Scientist: A lone tyrosine sits near the end of our target, a metal/formaldehyde-sensitive transcriptional repressor. What does a minibinder need to hold the helical surface around it?

The target is: MAHLTQDKSKLLARVRKIRGQVEALEKALAQDVECTALLTQVAAFRGAAQGLMVELLTEHLQHHVAAPDARGTREQAVEEVAAILKTYLK

The starting binder is: SAEEDDQKAYDKFVSIVKEVIGLKGLDDNEGTVTFLTDAIDELNRMLSKATDPDVIQLLKITISMSEELLQVVIDKMQ

Co-folded model of the target and the binder:
């Protein structure tokens, strides 16, 4: 399991917001809302998911790279983040 | 001081990750190339002045990561 060293409540709040956005999108599709409204909702969902990704990677880096006692995990953590970012950039 | 230099190196690494994610979220490949190029230049300048072995190692790792990411973006643009 990933180690979370900071306030889990912030991460869960982001996840709950994303869940609400997905539910709203599902309802909008069922109601045949205009395409531009759907695109706006999809853009908001994508932005929220990106924010969660940033928070998770930042937390991982702070715990495994930036923390004063992280010397034993630094190189592996950088490699893991680099692999994730390389996939994201493609 | 060495502690401040260590913190600056860590902060730069974190900032690179955050900026790359943000620029990709904007689908701005040219901006990402410019940012990574400038970040690598800055990291090399920091490396040329660093004397603490732990700071030197972190800078080298960060430069290597940034160069790999830069190459991925360049390859994608071709």
């Amino acid at each position: 399991m990933a180690h979370l060293t900071q306030d889990k409540s912030k991460l869960l709040a982001r996840v709950r917001k994303i869940r609400g956005q997905v539910e709203a999108l599902e309802k909008a599709l069922a109601q045949d809302v205009e395409c531009t409204a759907l695109l706006t909702q999809v853009a908001a969902f994508r932005g929220a998911a990106q924010g969660l990704m940033v928070e998770l990677l930042t937390e991982h880096l702070q715990h495994h790279v930036a923390a004063p006692d992280a010397r034993g995990t630094r190189e592996q953590a950088v490699e893991e983040v680099a692999a994730i970012l390389k996939t994201y950039l493609k | 001081s060495a502690e401040e230099d260590d913190q600056k190196a860590y902060d730069k690494f974190v900032s690179i990750v955050k900026e790359v994610i943000g620029l990709k979220g904007l689908d701005d490949n040219e901006g990402t190339v410019t940012f990574l190029t400038d970040a690598i230049d800055e990291l090399n300048r920091m490396l040329s002045k660093a004397t603490d072995p732990d700071v030197i190692q972190l800078l080298k790792i960060t430069i290597s990561m940034s160069e790999e990411l830069l190459q991925v973006v360049i390859d994608k643009m071709q």

Colleague: Every structure and outcome here is a computed prediction, with nothing measured at the bench. Each step is compared with the parent sequence, the best design so far, and only improvements carry forward.

Scientist: What does I61Y, in the binder's third helix, do to the interaction?

Colleague: The starting binder has no reliable placement on the target, so I61 has no contacts to cite. The substitution is predicted to loosen the interaction. Placement stays uncertain, leaving no structural explanation.

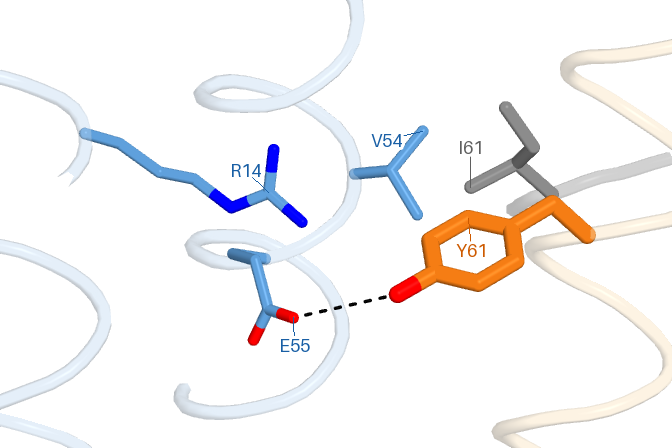
I61Y near target R14, V54 and E55, with the old binder overlaid on the new pose, the old side chain gray, the new one orange and target residues blue. Here and below, any dashes link polar atoms that lie close in one sampled model; the description keeps to bonds found in a majority of the models.

Scientist: Is Y10F, in the first helix, likely to gain or lose affinity?

Colleague: Y10's partners are equally uncertain. The variant is predicted to lose affinity. It lacks only a hydroxyl, but without a dependable pose I cannot say why that matters.

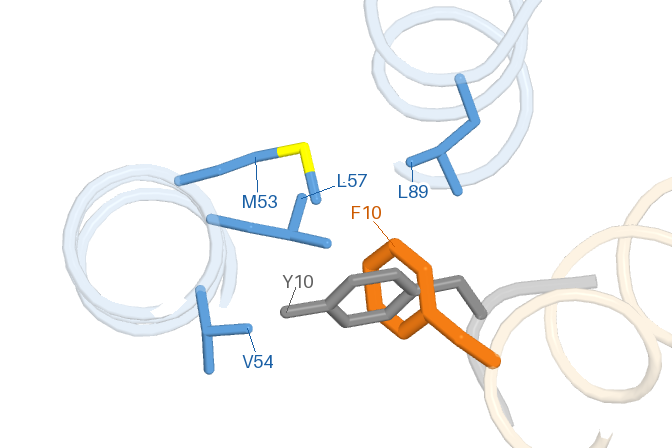
Y10F near target M53, V54, L57 and L89, with the old binder overlaid on the new pose.

Scientist: Does I61A with S64N reduce binding?

Colleague: Neither third-helix residue has known partners. Yes, predicted binding falls. The complex remains unresolved, and the two effects cannot be separated.

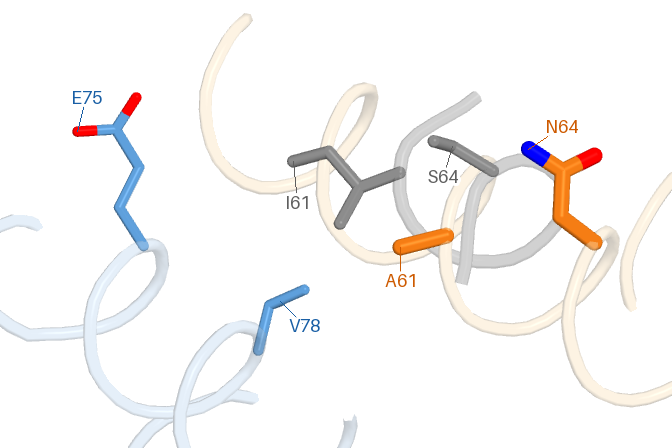
I61A and S64N near target E75 and V78.

Scientist: How does I21W affect the interaction?

Colleague: I21 lies in the first helix, its contacts undetermined. The modelled interaction loosens. Tryptophan may be too bulky, though there is no trustworthy pose to check.

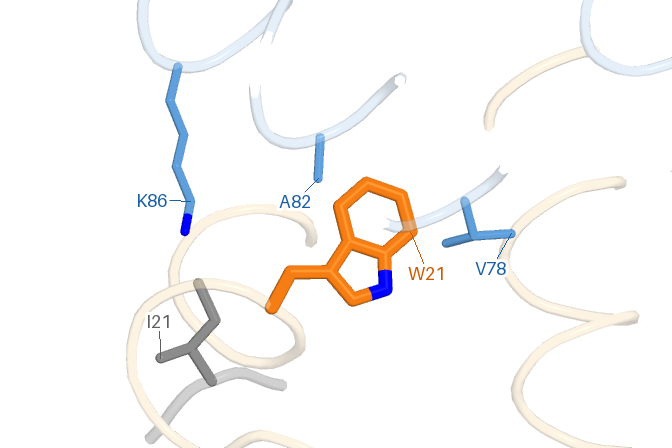
I21W near target V78, A82 and K86, with the old binder overlaid on the new pose.

Scientist: Should I61L gain or lose affinity?

Colleague: Again we start from an unplaced I61. Expect a large gain. The binder now docks convincingly, its L61 resting against target R74, E75 and V78. Leucine branches farther from the backbone than isoleucine, which may suit both the helix and the packing. This becomes the parent sequence.

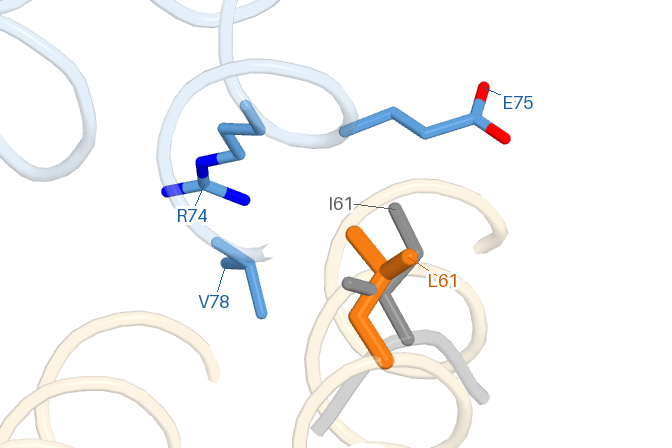
I61L with target R74, E75 and V78.

Scientist: Do V14M, L58N and E68D together reduce binding?

Colleague: In the first helix, V14 grazes the target's own L61. In the third, L58 meets target V65, and E68 forms a salt bridge with target K86. Yes, predicted binding drops sharply, and the pose becomes unreliable. A polar asparagine against valine, or an acid too short for its bridge, could contribute, but no substitution is isolated.

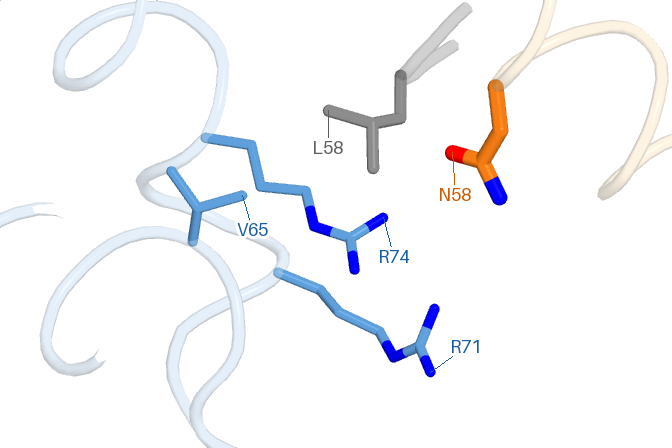
L58N near target V65, R71 and R74, with the variant overlaid on the earlier pose.

Scientist: What do K24F, G25Y and L61N do?

Colleague: Late in the first helix, K24 lies against target L89 and that lone tyrosine, Y88, while G25 makes a backbone hydrogen bond with target R46. Binder L61 covers target R74, E75 and V78. The predicted interaction loosens greatly. F24 keeps the same partners, Y25 trades the bond for packing against target R46 and Q50, and N61 only skims target E75 and V78. Binder D6 also loses its bridge to target R74. Losing nonpolar contact at binder position 61 is one plausible cause.

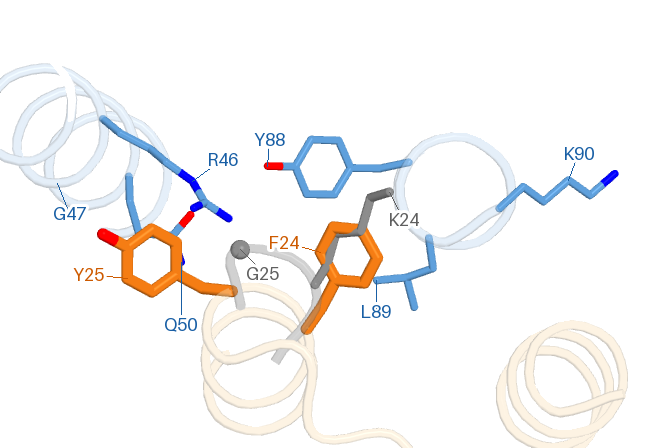
K24F and G25Y with target R46, Q50, Y88 and L89.

Scientist: Is D6F with G22R likely to gain or lose affinity?

Colleague: Both are in the first helix, where D6 bridges to target R71 and R74 and G22 has no consistent partner. The prediction is a gain. F6 leans on target R74, and R22 just brushes target Q50. Binder D54 and Q57 gain a salt bridge and a hydrogen bond, respectively, with target R74. That arginine may benefit from having both a ring and polar partners, though replacing glycine could also steady the helix. Both substitutions carry forward.

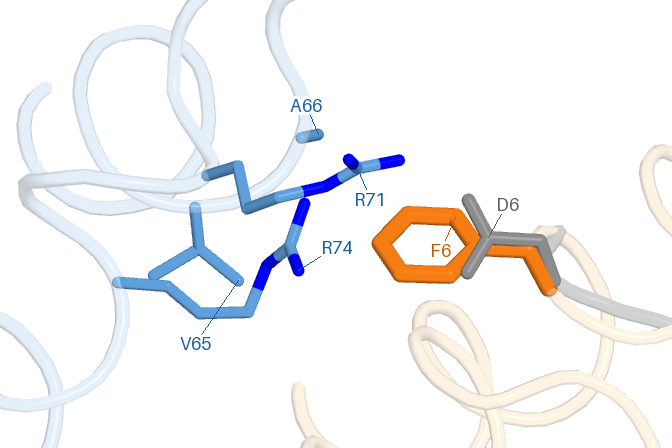
D6F with target V65, A66, R71 and R74.

Scientist: Do K18I, D54L and K76M reduce binding?

Colleague: First-helix K18 touches target V54. In the third helix, D54 bridges to target R71 and R74, while K76 hydrogen-bonds to target L89's backbone and touches target K90. Yes, computed binding declines. I18 adds target T58, but L54 scarcely reaches the arginines, and M76 keeps its neighbors without the bond. Nonpolar replacements probably cannot repay the lost polar interactions.

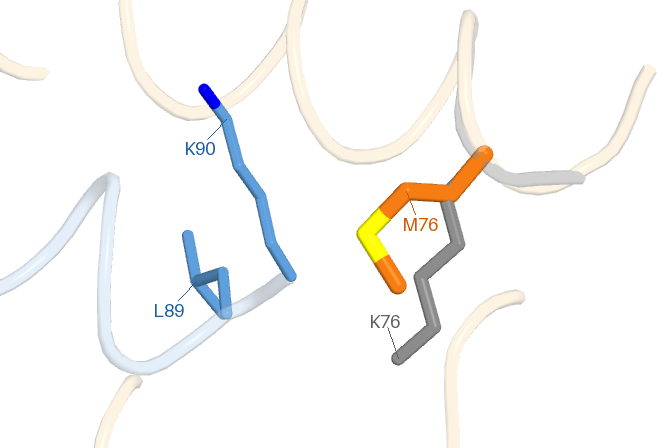
K76M with target L89 and K90.

Scientist: What happens to the interaction with T32I, S48A and K60R?

Colleague: T32 and S48, in the second helix, and K60, in the third, make no lasting target contact. Nothing notable happens; the modelled interaction holds. Only I32 reaches the target, faintly at L89, so these positions seem peripheral. The parent sequence stays.

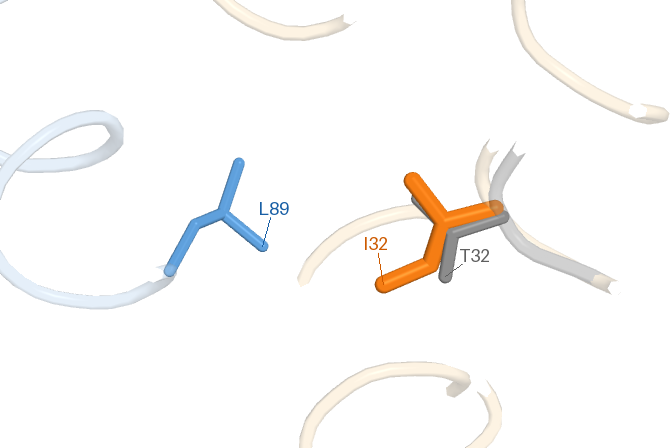
T32I with target L89.

Scientist: Would F13Y, G25Q and L61V gain or lose affinity?

Colleague: First-helix F13 sits against target L61 and V78, and G25 now grazes target R46, Q50 and Y88. Binder L61 still meets target R74, E75 and V78. A large loss is predicted. Y13 adds target V65 and Q25 hydrogen-bonds with target R46 and Q50, while V61 loses target R74. The added contacts don't explain the loss. A hydroxyl in a nonpolar patch might, as might valine's isoleucine-like branching.

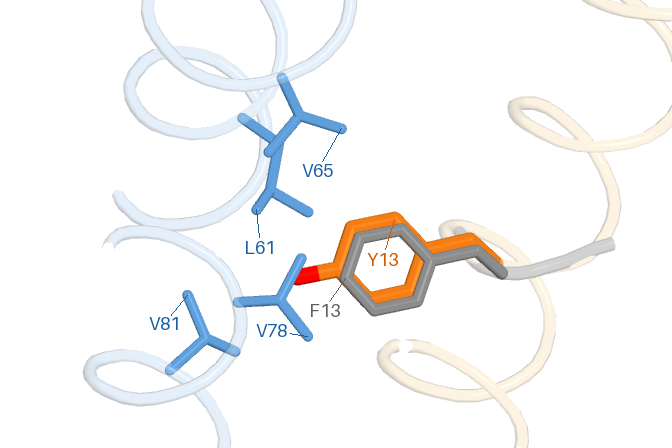
F13Y with target L61, V65, V78 and V81.

Scientist: Do F13L, Q57S and L61A reduce binding?

Colleague: Binder F13 and L61 have those same partners, and third-helix Q57 hydrogen-bonds to target R74. No, predicted binding increases. L13 retains target L61 and V78, S57 lets go, and A61 touches only target V78. Elsewhere, binder V17, L58 and M65 gain contacts with target L57, V65 and V78, respectively. Smaller side chains may let the helices settle closer together. Alanine at 61 fares worse in the step with S64N, so its context probably matters. All three join the parent sequence.

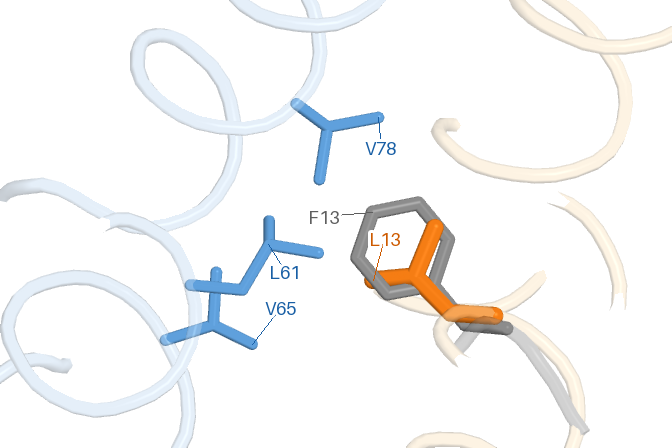
F13L with target L61, V65 and V78.

Scientist: What does N29D do to the interaction?

Colleague: N29, in the second helix, has no regular target partner. The interaction is predicted to hold. D29 makes no steady contact either, which probably explains the indifference, although binder K76 loses its bond to target L89. The substitution is not kept.

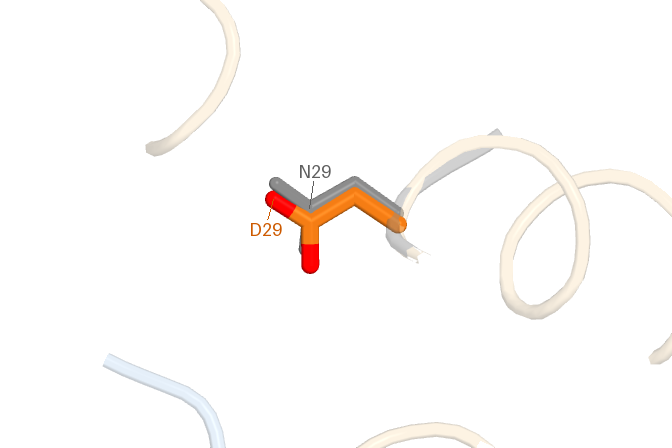
N29D, with no target residue close enough to draw.

Scientist: Are K24A, A61L and L69H likely to gain or lose affinity?

Colleague: K24 contacts target Y88 and L89, A61 meets target V78, and third-helix L69 nestles against target L85, K86 and L89. Expect a loss. Binder L61 regains target R74 and E75, but A24 loses target Y88, and H69 keeps only target L85. Thinner packing near the target's end is a likely contributor, and the restored leucine might also undo the closer fit.

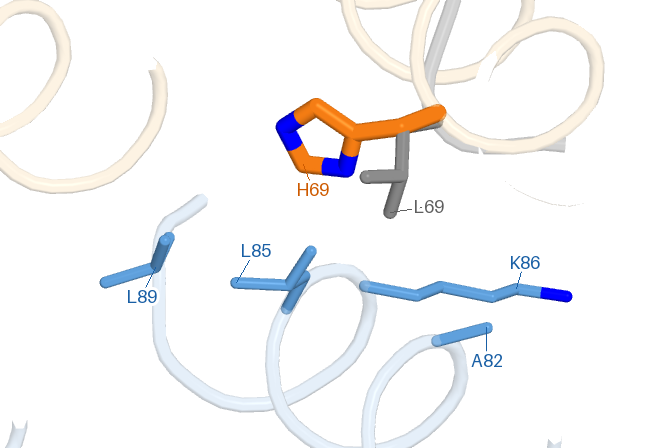
L69H with target A82, L85, K86 and L89.

Scientist: Do L58Y, L69F and V72M reduce binding?

Colleague: Along the third helix, L58 touches target V65, L69 touches target L85, K86 and L89, and V72 touches target K86, L89 and K90. Yes, modelled binding falls steeply. Y58 adds target R74 and V78, and F69 adds target A82. However, binder M72 and K76 lose target K90, and binder V73 loses target L89. The extra bulk may prop the helix's end away.

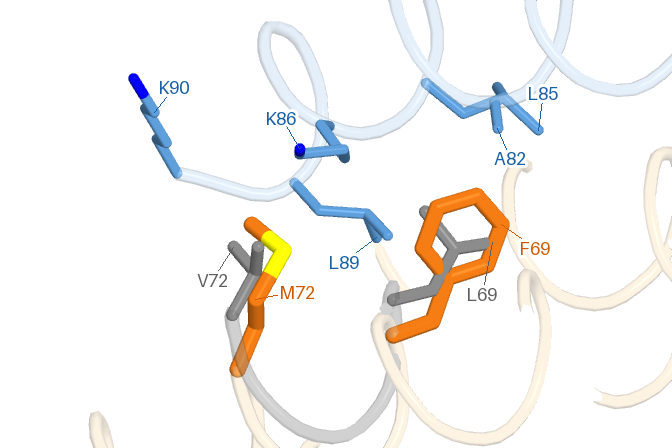
L69F and V72M with target A82, L85, K86, L89 and K90.

Scientist: What does L59V do to the interaction?

Colleague: L59 is in the third helix, without persistent target contact. The predicted interaction is essentially unchanged. V59 also stays clear, presumably explaining the tolerance, and the parent sequence stands.

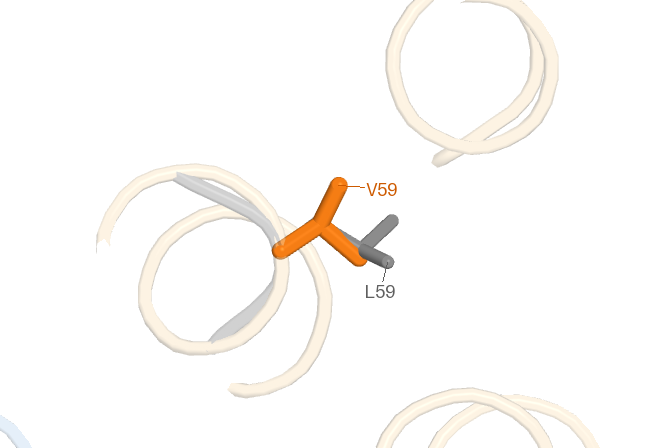
L59V, with no target residue close enough to draw.

Scientist: Which design is best overall?

Colleague: The one carrying D6F, F13L, G22R, Q57S and I61A relative to the start. Its predicted binding is far better, and its interface is confidently modelled.

Its sequence is: SAEEDFQKAYDKLVSIVKEVIRLKGLDDNEGTVTFLTDAIDELNRMLSKATDPDVISLLKATISMSEELLQVVIDKMQ

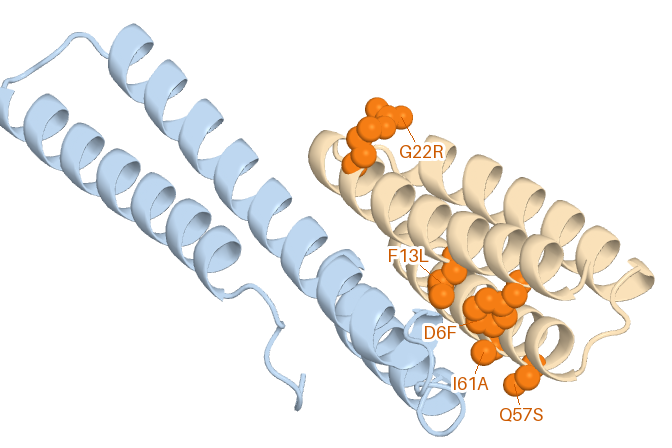
The final complex, with the target pale blue, the binder pale orange and side chains that differ from the start as orange spheres.

Scientist: So what does this target want from a binder?

Colleague: The predictions favor moderately sized nonpolar side chains on the first and third helices. Binder L13, V17, I21, L58, M65, L69 and V72 cover a strip including target V54, L57, L61, V65, V78, L85 and L89. Binder position 61 does well as leucine, or as alanine alongside L13 and S57.

Around that strip, they favor acids at binder 54 and 68, facing target R71 and R74 at one end and K86 at the other. Binder F6 offers a ring to target R74, and binder Y10 combines packing with hydrogen bonds to target Q62. Lysines at binder 24 and 76 reach target Y88 through K90, and binder G25 lies beside target R46.

They disfavor isoleucine or tyrosine at binder 61, phenylalanine at 10 and tryptophan at 21. With less certainty, because the substitutions come in groups, they also argue against valine or asparagine at 61, polar or oversized side chains in the nonpolar strip, and stripping the charges from binder 54 and 76.